Designing a nanobody against a Flavobacterium Cro/C1-type HTH protein

The target is a Cro/C1-type HTH DNA-binding domain-containing protein from Flavobacterium: MQSELDNIKETLTERIRILFMEQHNGNKLQFAKKVGCDEKTLRLVFDKNQGMTMNLFFKIAHALKVEPSELIKDLKIDFENDI

The starting nanobody, numbered sequentially along its chain: QVQLVESGGGLVQAGGSLRLSCVVSGSVSSTATTGWYRQAPGKQRELVAAISATGLIYYVDSVKGRFTISKDNAKKTVYLQMNSLKPEDTADYFCNLLQDTDDDGNVWGQGTQVTVSS

Here is the predicted structure of the unmutated complex.
Amino acid sequence: MQSELDNIKETLTERIRILFMEQHNGNKLQFAKKVGCDEKTLRLVFDKNQGMTMNLFFKIAHALKVEPSELIKDLKIDFENDI
Amino acid sequence: QVQLVESGGGLVQAGGSLRLSCVVSGSVSSTATTGWYRQAPGKQRELVAAISATGLIYYVDSVKGRFTISKDNAKKTVYLQMNSLKPEDTADYFCNLLQDTDDDGNVWGQGTQVTVSS
């Protein structure tokens, strides 16, 4: 369902934002440079709850020096969707 | 335009308590995260605590169990309750608001000094 997907993305984005605040003091340009993307891409993820590619996700995890599994840990996934 | 005004700093003895307030004025994004940073003389600014728009909370390990971040959306205020203060907590404390990526997306207050005497 779209609302559950939005909740998962929002939680992931908030986790990334906090780590980014911790490591880079909220400096979006510095963080985008470390990730290897432009600042506009980060704005779309942070501001618009826009989905990210798996490539971008792994680049973000690498830049933050965290395991990708820690970013998605304990996210709820509803397996009772349509069939 | 967003502005942040900190208050509540001062001089306190070790073991004491202070409550910092950060009043936010202006238009705030629904995705904004508010944080408290501190900077001691000669040290880099560090994130102490943060609270997201949906209530996700972070603390740096050195303050866990002693500091509590909270917010009052009606008053547009973010609080940092600091208990069991130590001399190592002495620093300038800055409120920060991180929201969308336009020119106003990373907003800082002017800071409030906390001094903990032994």

All structures and effects described here come from a structural model, so they are predictions that no measurement has verified.

If the binder carried G35N and T54P, would its predicted binding get stronger? In CDR1, Gly35 grazes the target's Met21, while Thr54 in CDR2 packs against the target's Glu14 and hydrogen-bonds to it. Result: No, it is predicted to weaken greatly. The model finds no convincing placement for the variant. Proline has neither a hydroxyl nor a backbone NH to offer Glu14, and asparagine may crowd position 35. The starting design remains the template, the best design so far.

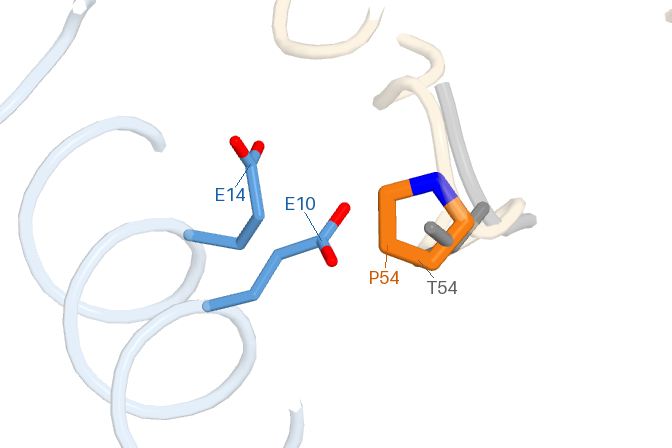
T54P beside the target's Glu10 and Glu14, with the old side chain in gray, the new one in orange and target residues in blue. Each close-up shows one of several predicted models, with close polar atoms joined by dashes; the discussion ignores those that don't recur across predictions.

Does the L98N, Q99T variant weaken or strengthen the association? In CDR3, Leu98 rests on the target's Arg17, Phe20 and Met21, and the backbone of Gln99 hydrogen-bonds to the target's Lys28. Result: It strengthens the predicted association greatly, and becomes the template. Asn98 still packs on Arg17 and Met21 but adds hydrogen bonds to Arg17, Lys28 and the backbone of the target's Gly26. Thr99 keeps the backbone bond, and the binder's Asp100 gains a salt bridge to Arg17. An amide probably suits this polar patch better than leucine, though the two mutations share the credit.

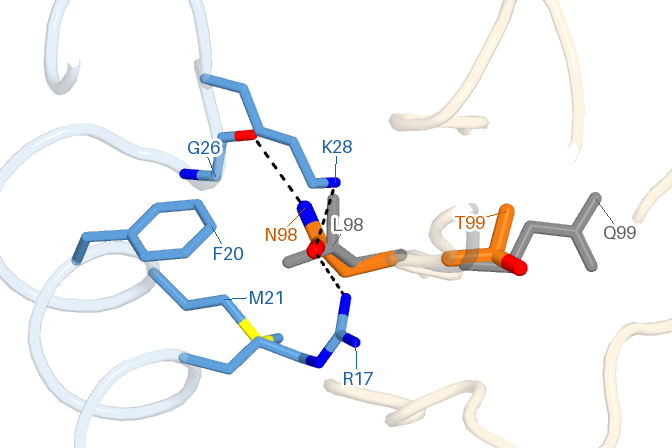
L98N and Q99T among the target's Arg17, Phe20, Met21, Gly26 and Lys28.

Is Y58L with D100S a gain-of-affinity pair? Tyr58 in CDR2 lies on the target's Ile18 and Glu22, hydrogen-bonding to the latter. Asp100 has its salt bridge and touches the target's Phe46. Result: No, predicted affinity drops sharply, and the template stands. No reliable complex emerges, perhaps because an aromatic surface and a charge pair disappear together.

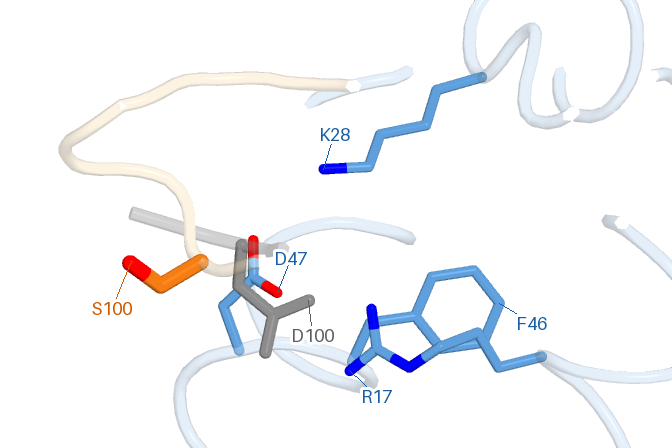
D100S near the target's Arg17, Lys28, Phe46 and Asp47.

How would D100Q and G105Y change the interaction? Asp100 contacts the target's Arg17 and Phe46, and Gly105, also in CDR3, just brushes the target's Lys28. Result: They are predicted to weaken it, so neither is kept. Gln100 only skims Lys28, and Tyr105 finds no lasting partner. The likely cost is a lost salt bridge with nothing to replace it.

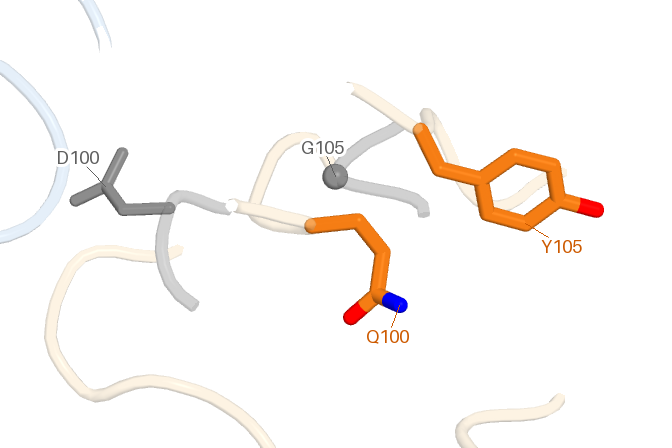
D100Q and G105Y, with the old binder laid onto the new pose and no target residue near enough to draw.

Are T33P and Y58F expected to enhance or reduce affinity? Thr33 in CDR1 sits against the target's Arg17 and Met21, and Tyr58 against its Ile18 and Glu22. Result: They are expected to reduce it greatly, and are dropped. The model cannot settle on a binding arrangement. Proline may distort CDR1, and phenylalanine gives up the hydrogen bond to Glu22, but this step cannot separate the two.

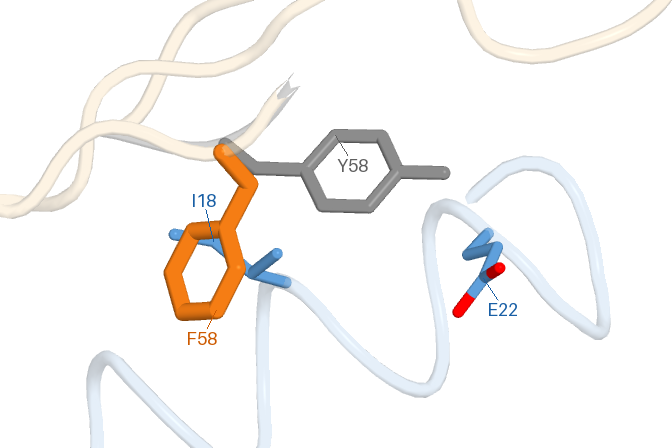
Y58F by the target's Ile18 and Glu22, with the variant laid onto the earlier design's pose.

If the binder carried S52T and N98L, would it bind more tightly? Ser52 in CDR2 touches and hydrogen-bonds to the target's Glu14, while Asn98 bonds to the target's Arg17, Lys28 and Gly26. Result: No, predicted binding is far weaker, and the template stays. Thr52 keeps its bond and reaches the target's Ile18, and the backbone of the binder's Thr31 picks up Arg17. Leu98 returns to its original packing without asparagine's hydrogen bonds. That loss is the likelier cause, though threonine may contribute.

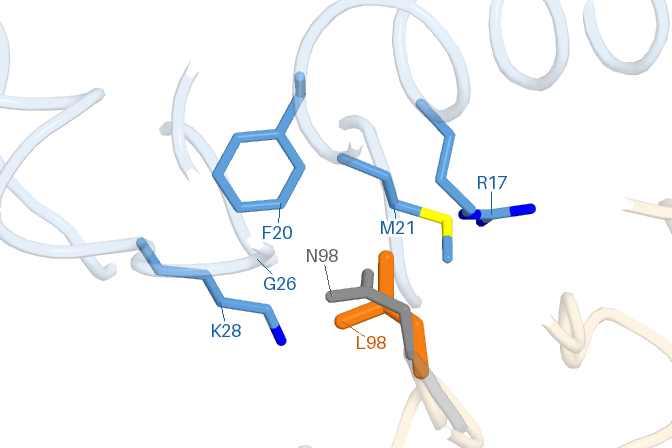
N98L among the target's Arg17, Phe20, Met21, Gly26 and Lys28.

Does the T99S, D100K variant weaken or strengthen the association? Thr99 holds the target's Lys28 through its backbone, and Asp100 pairs with the target's Arg17 beside Phe46. Result: It weakens the modelled association and is set aside. The Ser99 backbone bonds to both Arg17 and Lys28, and Lys100 keeps Phe46 while forming a salt bridge to the target's Glu10. However, the binder's Thr54 loses Glu10 and its backbone bond to the target's Glu14, and its Asn106 loses a bond to the target's Gly26. The new charge pair seems to come at the expense of neighboring contacts.

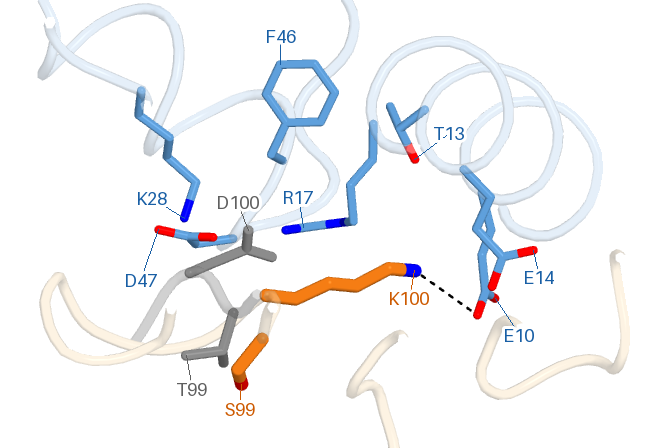
D100K and T99S with the target's Glu10, Glu14, Arg17, Lys28 and Phe46.

Is A50V with T54N a gain-of-affinity pair? Ala50 in CDR2 lightly touches the target's Ile18 and Met21. Thr54 packs on the target's Glu10 and Glu14, bonding to Glu14 through both side chain and backbone. Result: No, predicted affinity falls steeply, and both are discarded. Val50 packs on Met21 and the binder's Thr33 gains a bond to the target's Arg17, but Asn54 merely grazes Glu10. The binder's Ser52, Leu56 and Tyr58 also lose contacts with the target's Glu14, Arg15 and Glu22, respectively. Either larger side chain could be easing CDR2 off the helix.

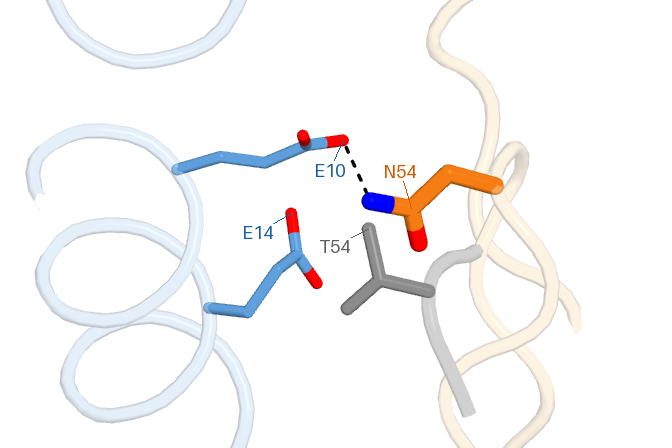
T54N beside the target's Glu10 and Glu14.

How would G35Y and S52Y change the interaction? Gly35 is in faint contact with the target's Met21, and Ser52 hydrogen-bonds to the target's Glu14. Result: They would weaken it greatly, the model predicts, so the template is unchanged. No credible complex forms, plausibly because two large rings replace tiny residues close to the target's helix.

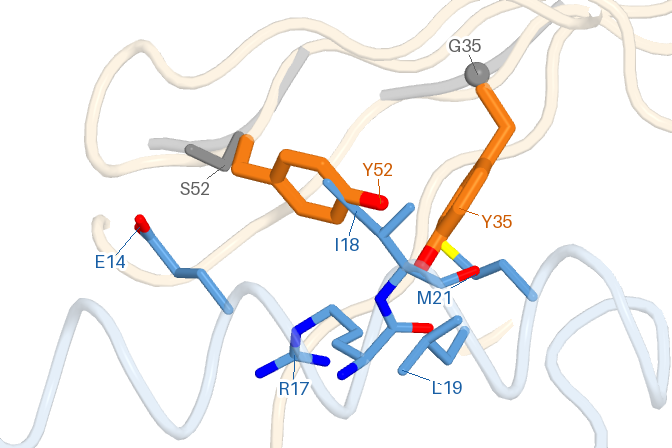
S52Y and G35Y near the target's Glu14, Arg17, Ile18 and Met21, with the variant laid onto the earlier design's pose.

Are T33V and N98T expected to enhance or reduce affinity? Both Thr33 and Asn98 lean on the target's Arg17 and Met21, with Asn98 also supplying its hydrogen bonds. Result: A large reduction is expected, and neither carries forward. The variant's placement is uncertain. Threonine at 98 may be too short to reproduce the amide's bonds, and valine removes a hydroxyl beside a charged residue.

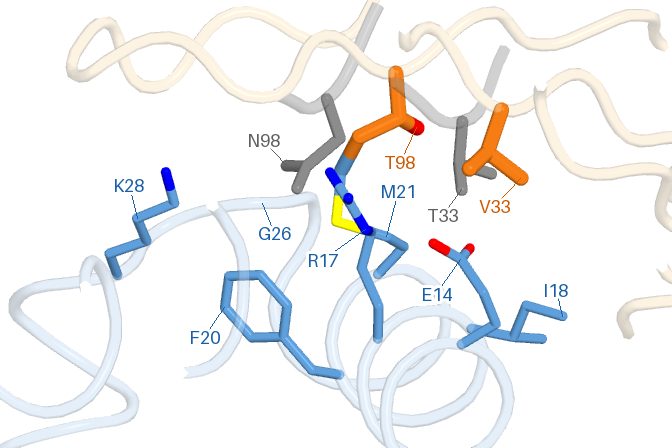
N98T and T33V with the target's Arg17, Phe20, Met21, Gly26 and Lys28.

If the binder carried Y58F and D100P, would its binding get stronger? Tyr58 hydrogen-bonds to the target's Glu22, and Asp100 pairs with the target's Arg17. Result: No, it is predicted to be much weaker, and the template holds. Phe58 keeps the ring's packing. Pro100 lies against the target's Arg17 and Phe46 with a backbone bond to Lys28, and binder residues 101 to 103 gain contacts, including a salt bridge from Asp103 to the target's Arg43. Yet Asn98 loses its bonds to the target's Arg17 and Gly26, and Thr54 its backbone bond to the target's Glu14. Proline probably reshapes CDR3, trading central contacts for peripheral ones.

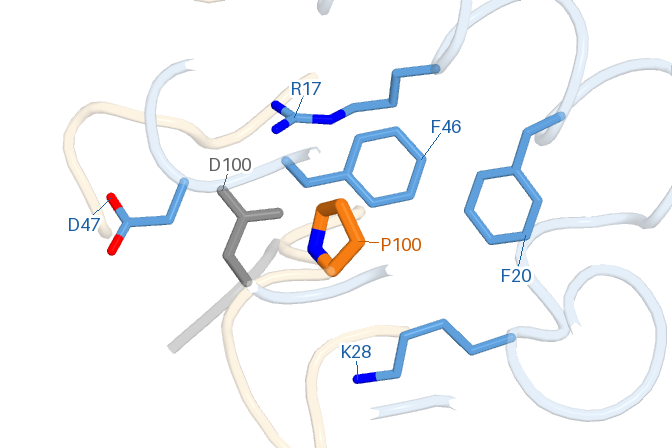
D100P near the target's Arg17, Phe20, Lys28, Phe46 and Asp47.

Does the T31E, Y58F variant weaken or strengthen the association? Thr31 in CDR1 skims the target's Arg17 and Phe46, while Tyr58 covers its Ile18 and bonds to its Glu22. Result: It does neither, with predicted binding about the same, so the template is retained. Glu31 only brushes the target's Arg17 and Lys48, and Phe58 still packs on Ile18 and Glu22. This suggests the tyrosine hydroxyl is dispensable, and that the earlier Y58F losses owed more to the accompanying prolines.

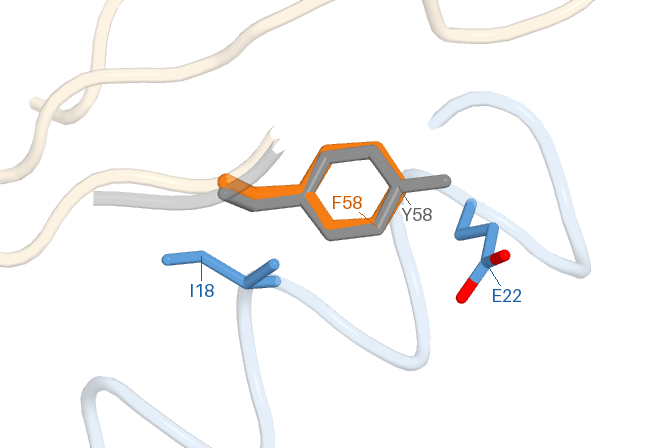
Y58F against the target's Ile18 and Glu22.

Is S52D with N98M a gain-of-affinity pair? Ser52 bonds to the target's Glu14, and Asn98 to its Arg17, Lys28 and Gly26. Result: No, computed affinity is far lower, and both are dropped. The model gives no dependable complex. Aspartate would put a negative charge beside Glu14, and methionine cannot replace the amide's hydrogen bonds, so either could be responsible.

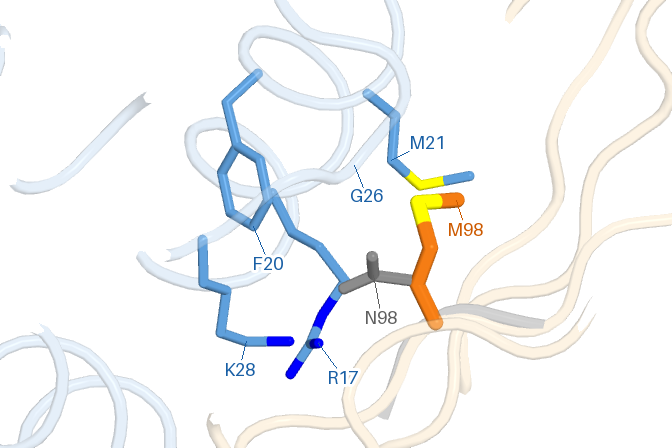
N98M among the target's Arg17, Phe20, Met21, Gly26 and Lys28, with the variant laid onto the earlier design's pose.

How would S52R and N106Y change the interaction? Ser52 sits on the target's Glu14, and Asn106 in CDR3 hydrogen-bonds to the backbone of the target's Asn25 and Gly26. Result: They are predicted to weaken it severely, leaving the template in place. The binder has no well-defined position. Arginine complements Glu14 in charge but may be too long, while tyrosine removes an amide that fits the target's loop.

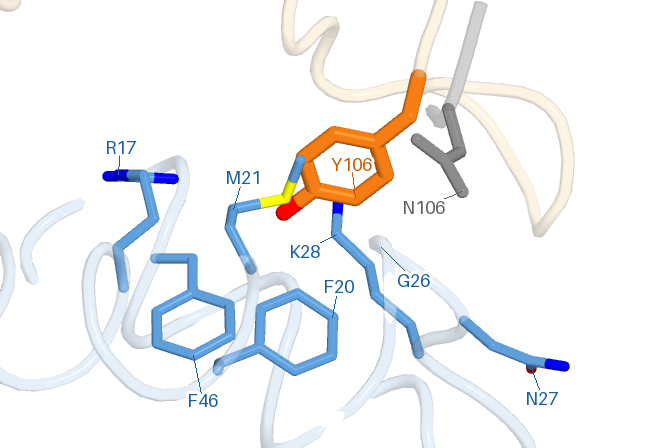
N106Y near the target's Phe20, Met21, Gly26, Asn27 and Lys28.

Are Y58L and D102R expected to enhance or reduce affinity? Tyr58 rests on the target's Ile18 and Glu22, and Asp102 in CDR3 is just within reach of the target's Arg43. Result: They are expected to reduce it sharply, and are not kept. The model cannot place this variant with confidence. Leucine may be a poor substitute for a flat ring, and Arg102 could repel Arg43.

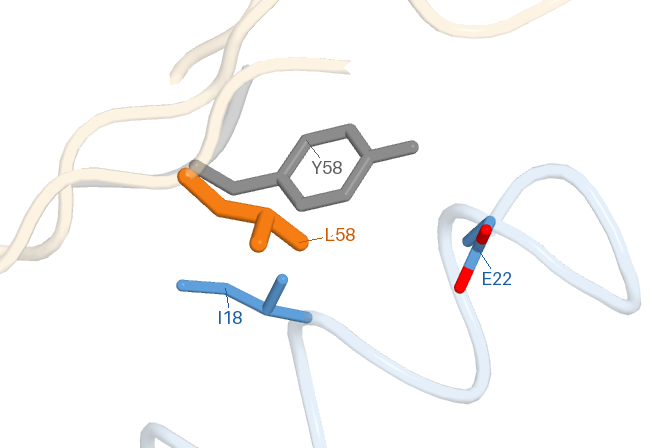
Y58L by the target's Ile18 and Glu22, with the variant laid onto the earlier design's pose.

If the binder carried T34N and I57L, would its binding get stronger? Neither Thr34 in CDR1 nor Ile57 in CDR2 makes lasting contact with the target. Result: Yes, it is predicted to get stronger, and this variant becomes the template. Asn34 and Leu57 also stay clear of the target, so their contacts do not explain the gain. An indirect effect on loop shape is possible.

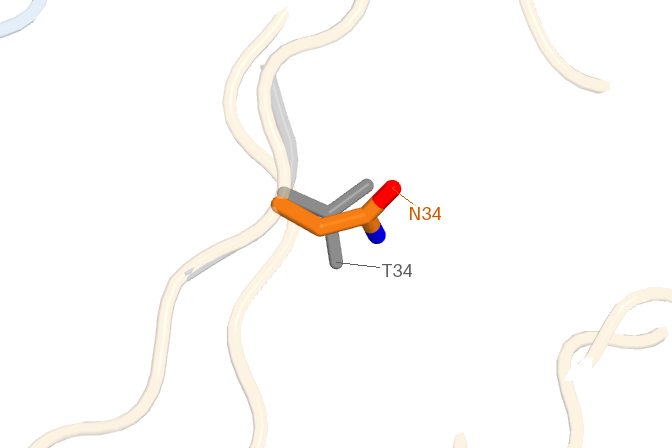
T34N, with no target residue near enough to draw.

The best design carries T34N, I57L, L98N and Q99T. Its predicted binding is far better than the start's, with moderate confidence in the modelled interface: QVQLVESGGGLVQAGGSLRLSCVVSGSVSSTATNGWYRQAPGKQRELVAAISATGLLYYVDSVKGRFTISKDNAKKTVYLQMNSLKPEDTADYFCNLNTDTDDDGNVWGQGTQVTVSS

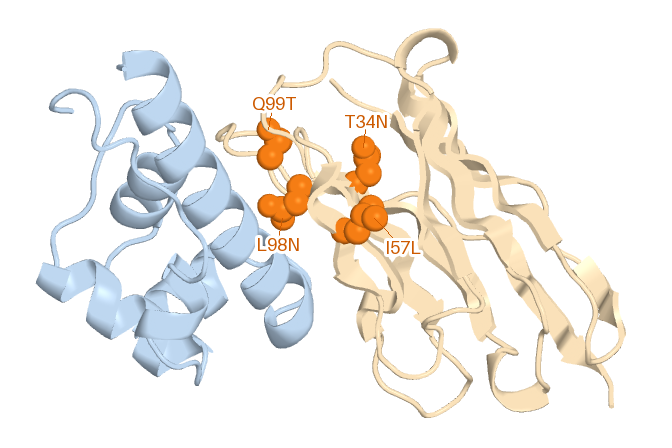
The final complex, with the target in pale blue, the binder in pale orange and side chains that differ from the start as orange spheres.

What does this target want? Every step changes two residues, so single-position lessons are inferences. In CDR2, the predictions favor small hydroxyl residues, Ser52 and Thr54, against the target's Glu14, with Leu56 alongside and an aromatic ring at 58 over the target's Ile18 and Glu22. The binder's Thr33 and framework residues Tyr37 and Leu47 surround the target's Met21.

In CDR3, they favor amides: Asn98 linking the target's Arg17, Lys28 and Gly26, and Asn106 holding the backbone of its Asn25 and Gly26. Aspartate is preferred at 100, although in the final model it only packs on the target's Phe46, while Asp102 forms a salt bridge with the target's Arg43. The predictions argue against proline at 33, 54 or 100, larger residues at 35 or 52, leucine at 58, nonpolar side chains at 98 and positive charges at 100 or 102.